# Side-chain substitutions in a nanobody against an enterobacterial protein

A phenylalanine lay among the aliphatic side chains of the binding site, on a helical surface bordered by arginines and a β-strand. The target was the pyridoxal-5'-phosphate-dependent protein subunit beta from Enterobacterales, or possibly one domain of it.

Target sequence: MINEMMKVPDGATVAAMLRLEQILGRRPGASTGTNFWGMLQVAKRLRAQGQSAALVTLLCDSGERYPDTYYNPQWVAEQIGDIQAWQRELQ

Starting nanobody (VHH): QVQLVESGGGLVQAGGSLRLSCAASGSIANALRVGWYRQAPGKQRELVAAIILADIIIYADSVKGRFTLSRDNAKNTVYLQMNSLKPEDTAVYYCNVLEETEYWGQGTQVTVSS

Residues were numbered sequentially along each chain, without an antibody numbering scheme. All structures, and all gains or losses in binding, were computed rather than measured.

In the starting model, the binder's CDR2 loop placed I52, L53 and I56 against that phenylalanine, target F36, while binder I57 and Y59 paired through their backbones with the target strand. CDR1 met target I23. Each mutant was made from the parent sequence, meaning the best design at that point.

## 1. D55E

D55E left computed binding essentially unchanged. Glutamate, one methylene longer than aspartate, preserved the salt bridge from CDR2 to target R47. Binder L53 gained contact with target L40, while binder L32 and L47 lost their packing on target I23 and L24, respectively. The parent sequence was retained.

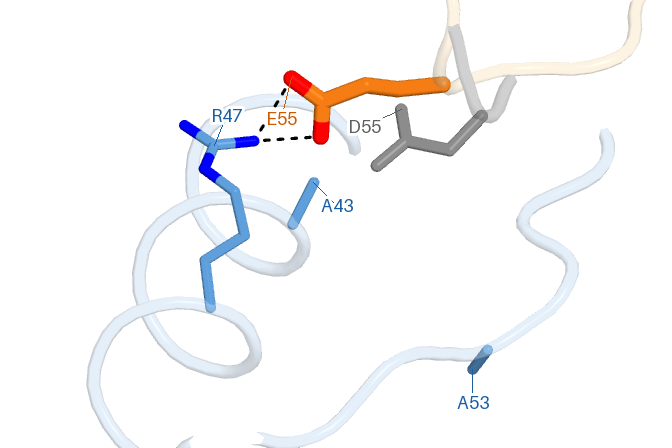
D55E, with the old side chain in gray, the new one in orange, and target A43, R47 and A53 in blue. The close-ups each come from a single predicted structure, whose polar contacts are dashed; the text follows the consensus of the predictions, so the two can differ.

## 2. I57T

The calculation was indifferent to I57T, which was not adopted. Both residues hydrogen-bonded through the backbone to target L55 and T57. Threonine is β-branched like isoleucine and suits a strand, which probably explained the tolerance.

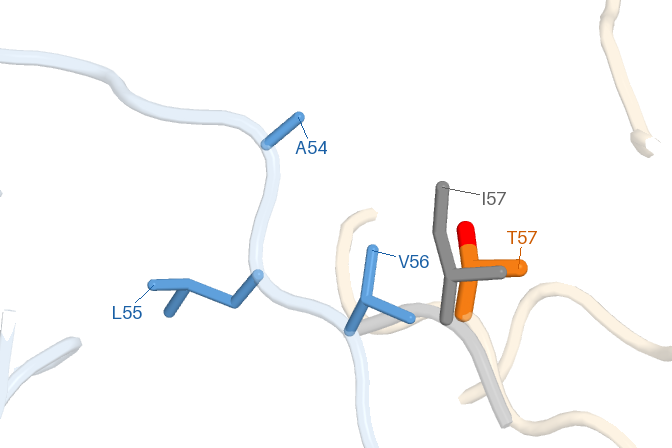
I57T beside target A54, L55 and V56.

## 3. R33T

R33T, in CDR1, was predicted to destabilize the complex and was discarded. Arginine had lain against target I23 and hydrogen-bonded to its backbone. The mutant could not be placed reliably on the target, perhaps because threonine was too short to do either.

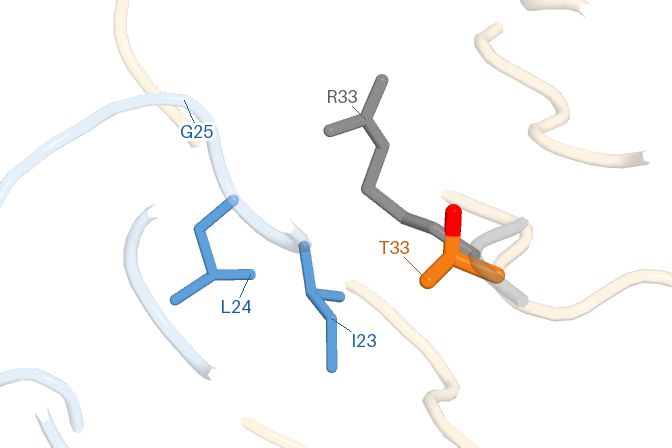
R33T overlaid on the parent pose, near target I23, L24 and G25.

## 4. L32M, D55R, I58T and L98S

Computed binding went down sharply with L32M, D55R, I58T and L98S, and no dependable binding mode emerged. D55R put a positive charge opposite target R47, and I58T added polarity where isoleucine had touched target L24, T57 and L59. Either could have been harmful, as could the CDR1 and CDR3 changes near target I23. None was kept.

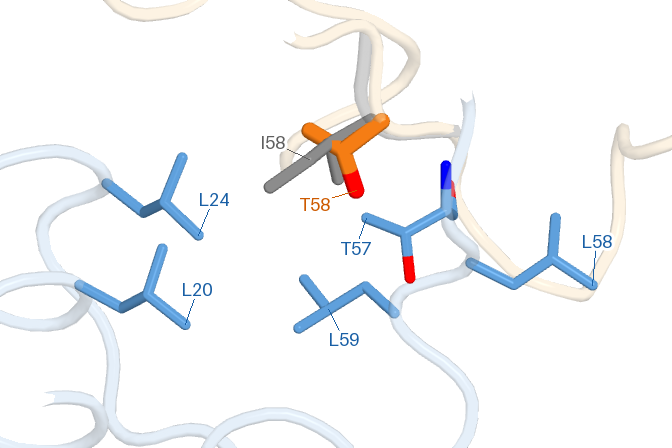
I58T overlaid on the parent pose, among target L20, L24, T57 and L59.

## 5. D55L

D55L was neutral in the calculation, and the parent sequence stood. Leucine replaced the salt bridge with packing against target A43 and R47. Binder I52 and L53 gained nonpolar contacts, while binder Y59 lost its backbone bond to target L59 and binder D61 left target C60. The charge pair therefore appeared replaceable.

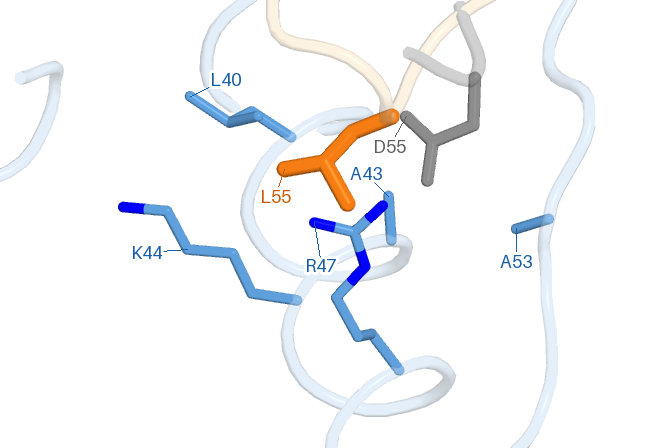
D55L with target L40, A43, K44 and R47.

## 6. I52Y, L53M, I57V and I58V

The CDR2 combination I52Y, L53M, I57V and I58V was strongly disfavored and was dropped. Binder I52 and L53 had covered target I23 and F36, but the mutant's position was uncertain. Tyrosine may have crowded this patch, or the shorter valine at binder position 58 may have loosened packing nearby.

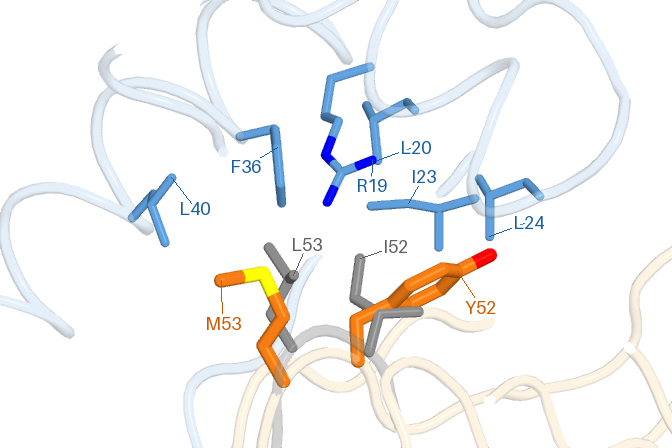
L53M and I52Y overlaid on the parent pose, facing target I23, L24, F36 and L40.

## 7. L32I, D55R, I58S and L98Y

L32I, D55R, I58S and L98Y were together predicted to destabilize the complex severely and were rejected. As in mutant 4, no trustworthy arrangement was found. Both mutants combined arginine at binder position 55 with a polar residue at 58, suggesting charge repulsion or lost hydrophobic contact, although positions 32 and 98 also changed in both.

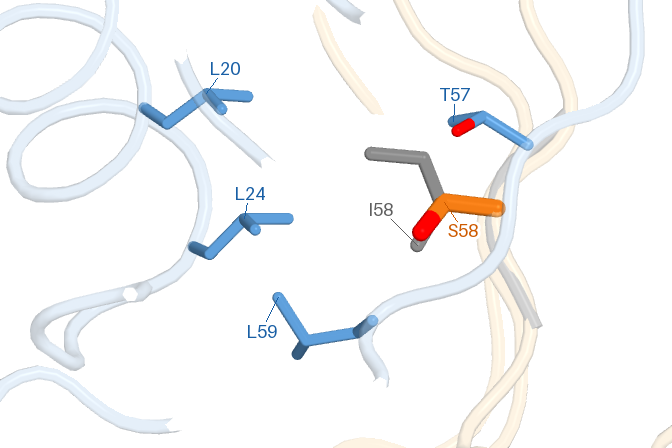
I58S overlaid on the parent pose, near target L20, L24, T57 and L59.

## 8. I56P

With I56P the modelled interface deteriorated greatly, so the parent sequence remained. Isoleucine had rested on target F36, M39 and L40, whereas the mutant found no convincing placement. Proline has less reach, lacks an amide hydrogen and constrains the backbone, so it may have disturbed both this packing and the adjacent strand pairing.

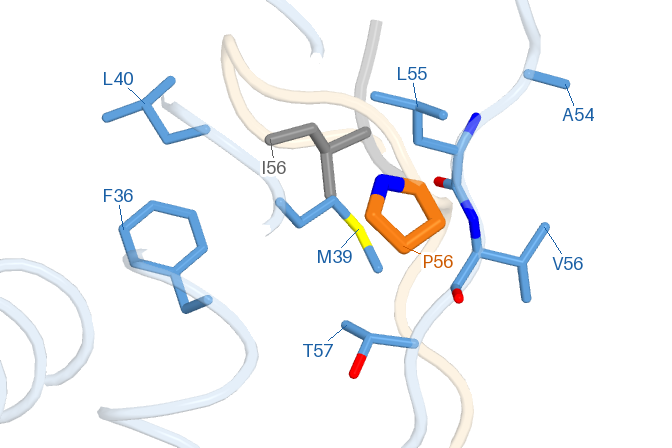
I56P overlaid on the parent pose, with target F36, M39, L40 and L55.

## 9. R33K

R33K was favored by the calculation and entered the parent sequence. Lysine kept both the packing on target I23 and the hydrogen bond to its backbone, consistent with a need for a long donor that threonine could not meet. Binder L53 reached target L40, and binder L32 loosened from target I23. These shifts did not clearly explain lysine's advantage.

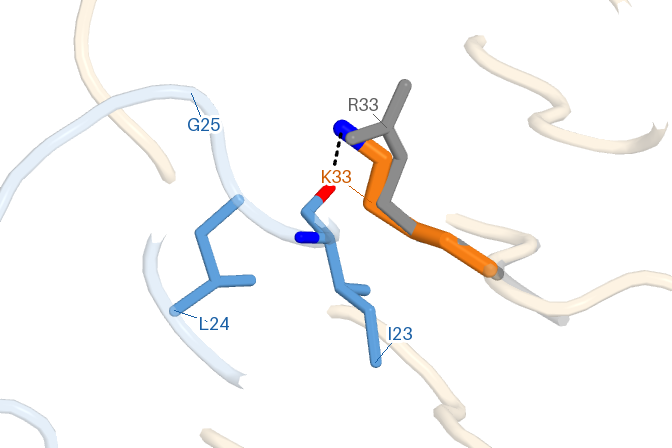
R33K beside target I23, L24 and G25.

## 10. A54G and Y59N

Computed binding went up with A54G and Y59N, and both were carried forward. Binder position 54 had no persistent contact before or after. Asparagine kept the strand pairing but lost tyrosine's packing on target V56. Binder I56, I57 and I58 gained contacts with target L55, V56 and F36, respectively, as binder L53 left target L40. Glycine may have let the loop settle, but neither substitution was tested alone.

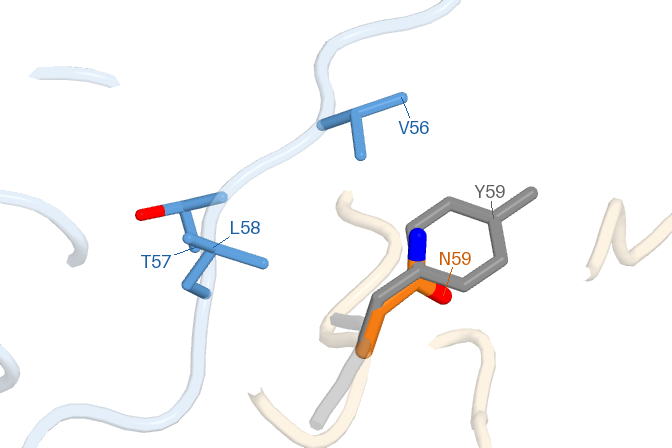
Y59N alongside target V56, T57 and L58.

## 11. K33R, L53I, D55G and N59Y

The mutant carrying K33R, L53I, D55G and N59Y was disfavored and set aside. Arginine kept its hydrogen bond to target I23 without packing on it, glycine gave up the salt bridge to target R47, and isoleucine preserved leucine's contacts. Tyrosine regained target V56 as binder I57 lost it. Reversing previously accepted substitutions may have mattered as much as removing the acid.

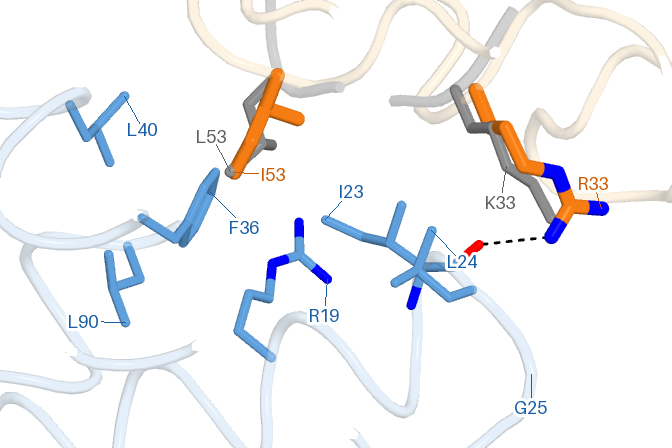
L53I and K33R with target R19, I23, L24 and F36.

## 12. L32I

L32I made no appreciable difference to computed binding and was not kept. Leucine had only grazed target R19 and I23, whereas isoleucine packed against I23. This added CDR1 contact seemed to contribute little.

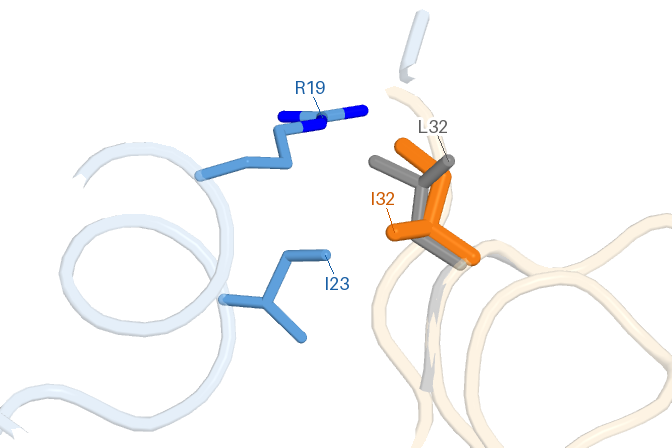
L32I near target R19 and I23.

## 13. L53Y

The modelled interface improved with L53Y, giving a new parent sequence. Tyrosine retained contact with target I23 and F36, extended to L40, and hydrogen-bonded to target R19 and the backbone of L90. Its own backbone bonded to target R47. A ring with a polar tip plausibly suited this hydrophobic patch and its polar rim. Neighboring contacts shifted, with binder I58 exchanging target F36 and L59 for L24.

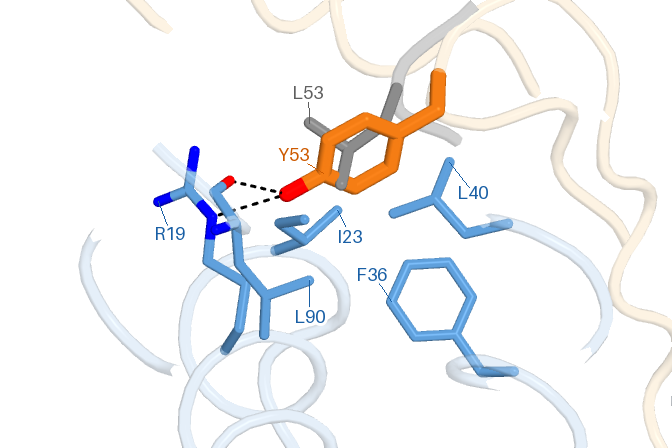
L53Y among target R19, I23, F36, L40 and L90.

## 14. I52H, D55G, I56M and I58S

Computed binding fell steeply with I52H, D55G, I56M and I58S, and none was retained. The mutant's orientation was unresolved. The substitutions removed the salt bridge, altered the residue over target M39, and introduced polarity against target F36 and L24. Loss of hydrophobic fit was a likely cause, though no single substitution could be blamed.

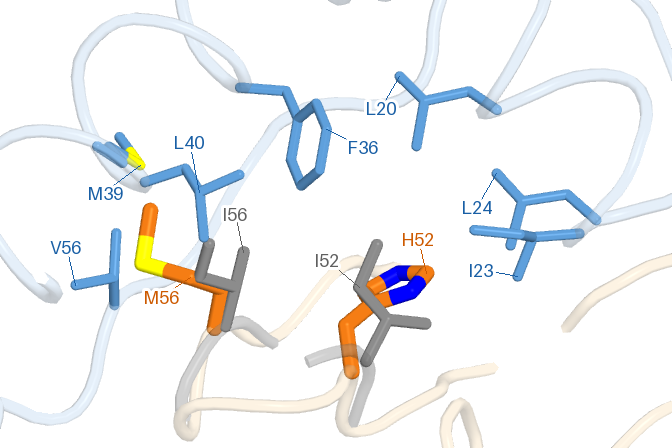
I56M and I52H overlaid on the parent pose, with target I23, F36, M39 and L40.

## 15. Y53L, D55E, I56V and I57T

Y53L, D55E, I56V and I57T were jointly predicted to stabilize the complex, and this mutant became the parent sequence. Leucine gave up tyrosine's hydrogen bonds but packed on target I23, F36 and L90. Glutamate kept the salt bridge and lay against target L40 and A43, while valine preserved isoleucine's contacts.

The backbone partners of binder position 57 moved from target V56 and L58 back to target L55 and T57, and binder I58 traded target L24 for L20 and F36. Because D55E and I57T had each been neutral earlier, the gain may have come from valine or from the combination.

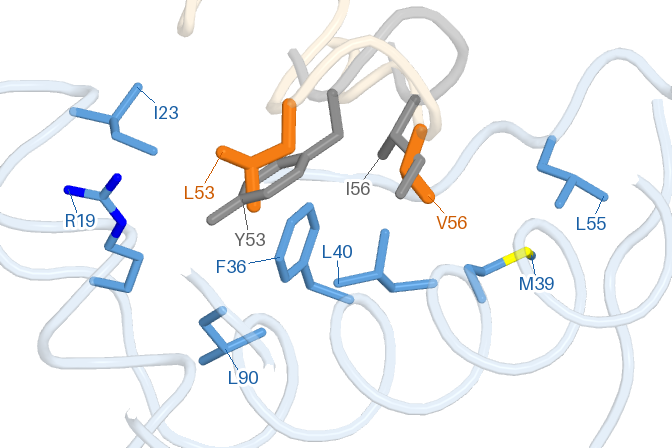
Y53L and I56V against target I23, F36, M39, L40 and L90.

## 16. G54Y

G54Y lowered computed binding, so glycine stayed. Glycine had only brushed target R47, and tyrosine found no lasting partner. The contacts did not explain the loss, although the loop may have favored a conformation more accessible to glycine.

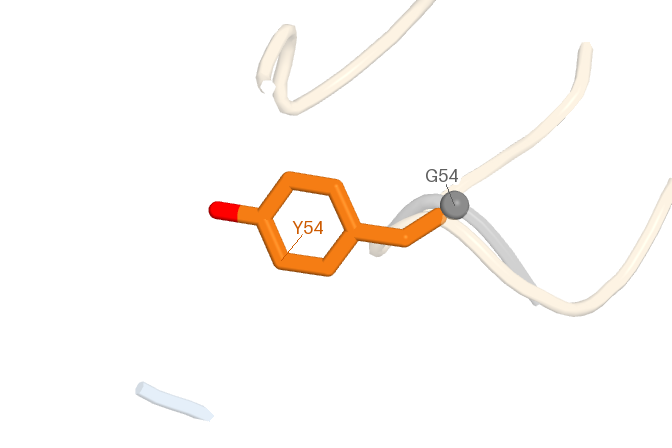
G54Y, with no target residue close enough to be drawn.

## 17. V56F and L98M

The calculation strongly disfavored V56F with L98M, and the pair was discarded. Phenylalanine added target A43 and L55 to valine's contacts, while methionine in CDR3 still met target I23. However, binder E55 lost its packing on target L40 and A43, and binder I58 left target L20. The ring may have displaced its neighbors, though an effect of methionine could not be excluded.

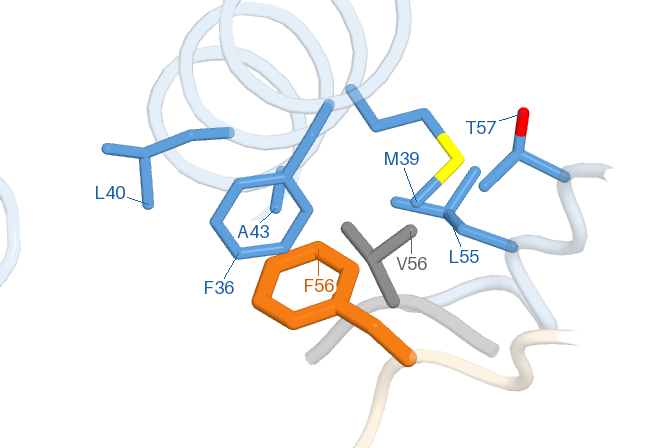
V56F among target F36, M39, L40, A43 and L55.

## 18. V56T and L98A

The modelled interface deteriorated markedly with V56T and L98A, leaving the parent sequence in place. No reliable complex was obtained. Threonine resembles valine in shape but would bring a hydroxyl against target F36, M39 and L40, and alanine might fall short of target I23. Either could have accounted for the loss.

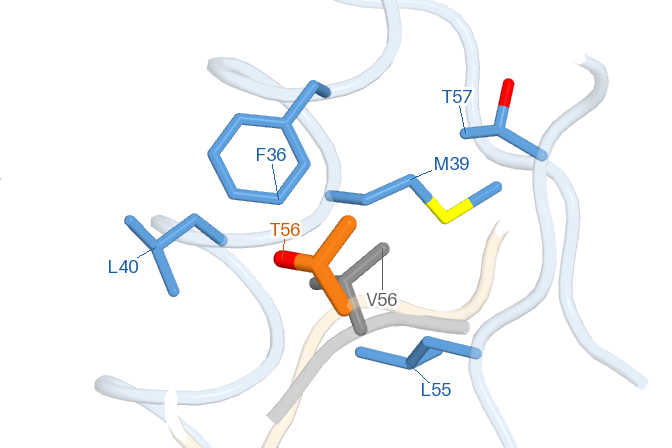
V56T overlaid on the parent pose, beside target F36, M39 and L40.

## The resulting design and the target's preferences

Mutant 15 was the best design overall: QVQLVESGGGLVQAGGSLRLSCAASGSIANALKVGWYRQAPGKQRELVAAIILGEVTINADSVKGRFTLSRDNAKNTVYLQMNSLKPEDTAVYYCNVLEETEYWGQGTQVTVSS

It differed from the start by R33K, A54G, D55E, I56V, I57T and Y59N. Its computed binding was far better, and its interface was predicted with confidence.

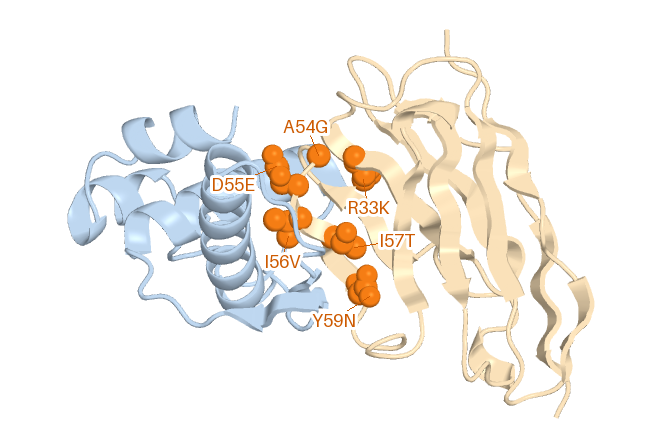
The final complex, with the target in pale blue, the binder in pale orange, and side chains that differ from the start as orange spheres.

The predictions favored a CDR2 that covered the hydrophobic surface around target F36 while pairing with the target strand. Binder positions 52, 53, 56 and 58 carried the packing, with isoleucine at 52 and 58, leucine or tyrosine at 53, and compact valine or isoleucine at 56. Positions 57 and 59 bonded through the backbone and accepted polar side chains.

Around this core, the calculation favored lysine at binder position 33, reaching the backbone of target I23. The best model also had glycine at binder position 54, leucine at 98, and an acid at 55 facing target R47, although leucine had been tolerated there.

The predictions argued directly against threonine at binder position 33, tyrosine at 54 and proline at 56. Less certainly, because these appeared only in combinations, they argued against arginine or glycine at 55, large or polar replacements at 52 and 56, and small polar residues at 58.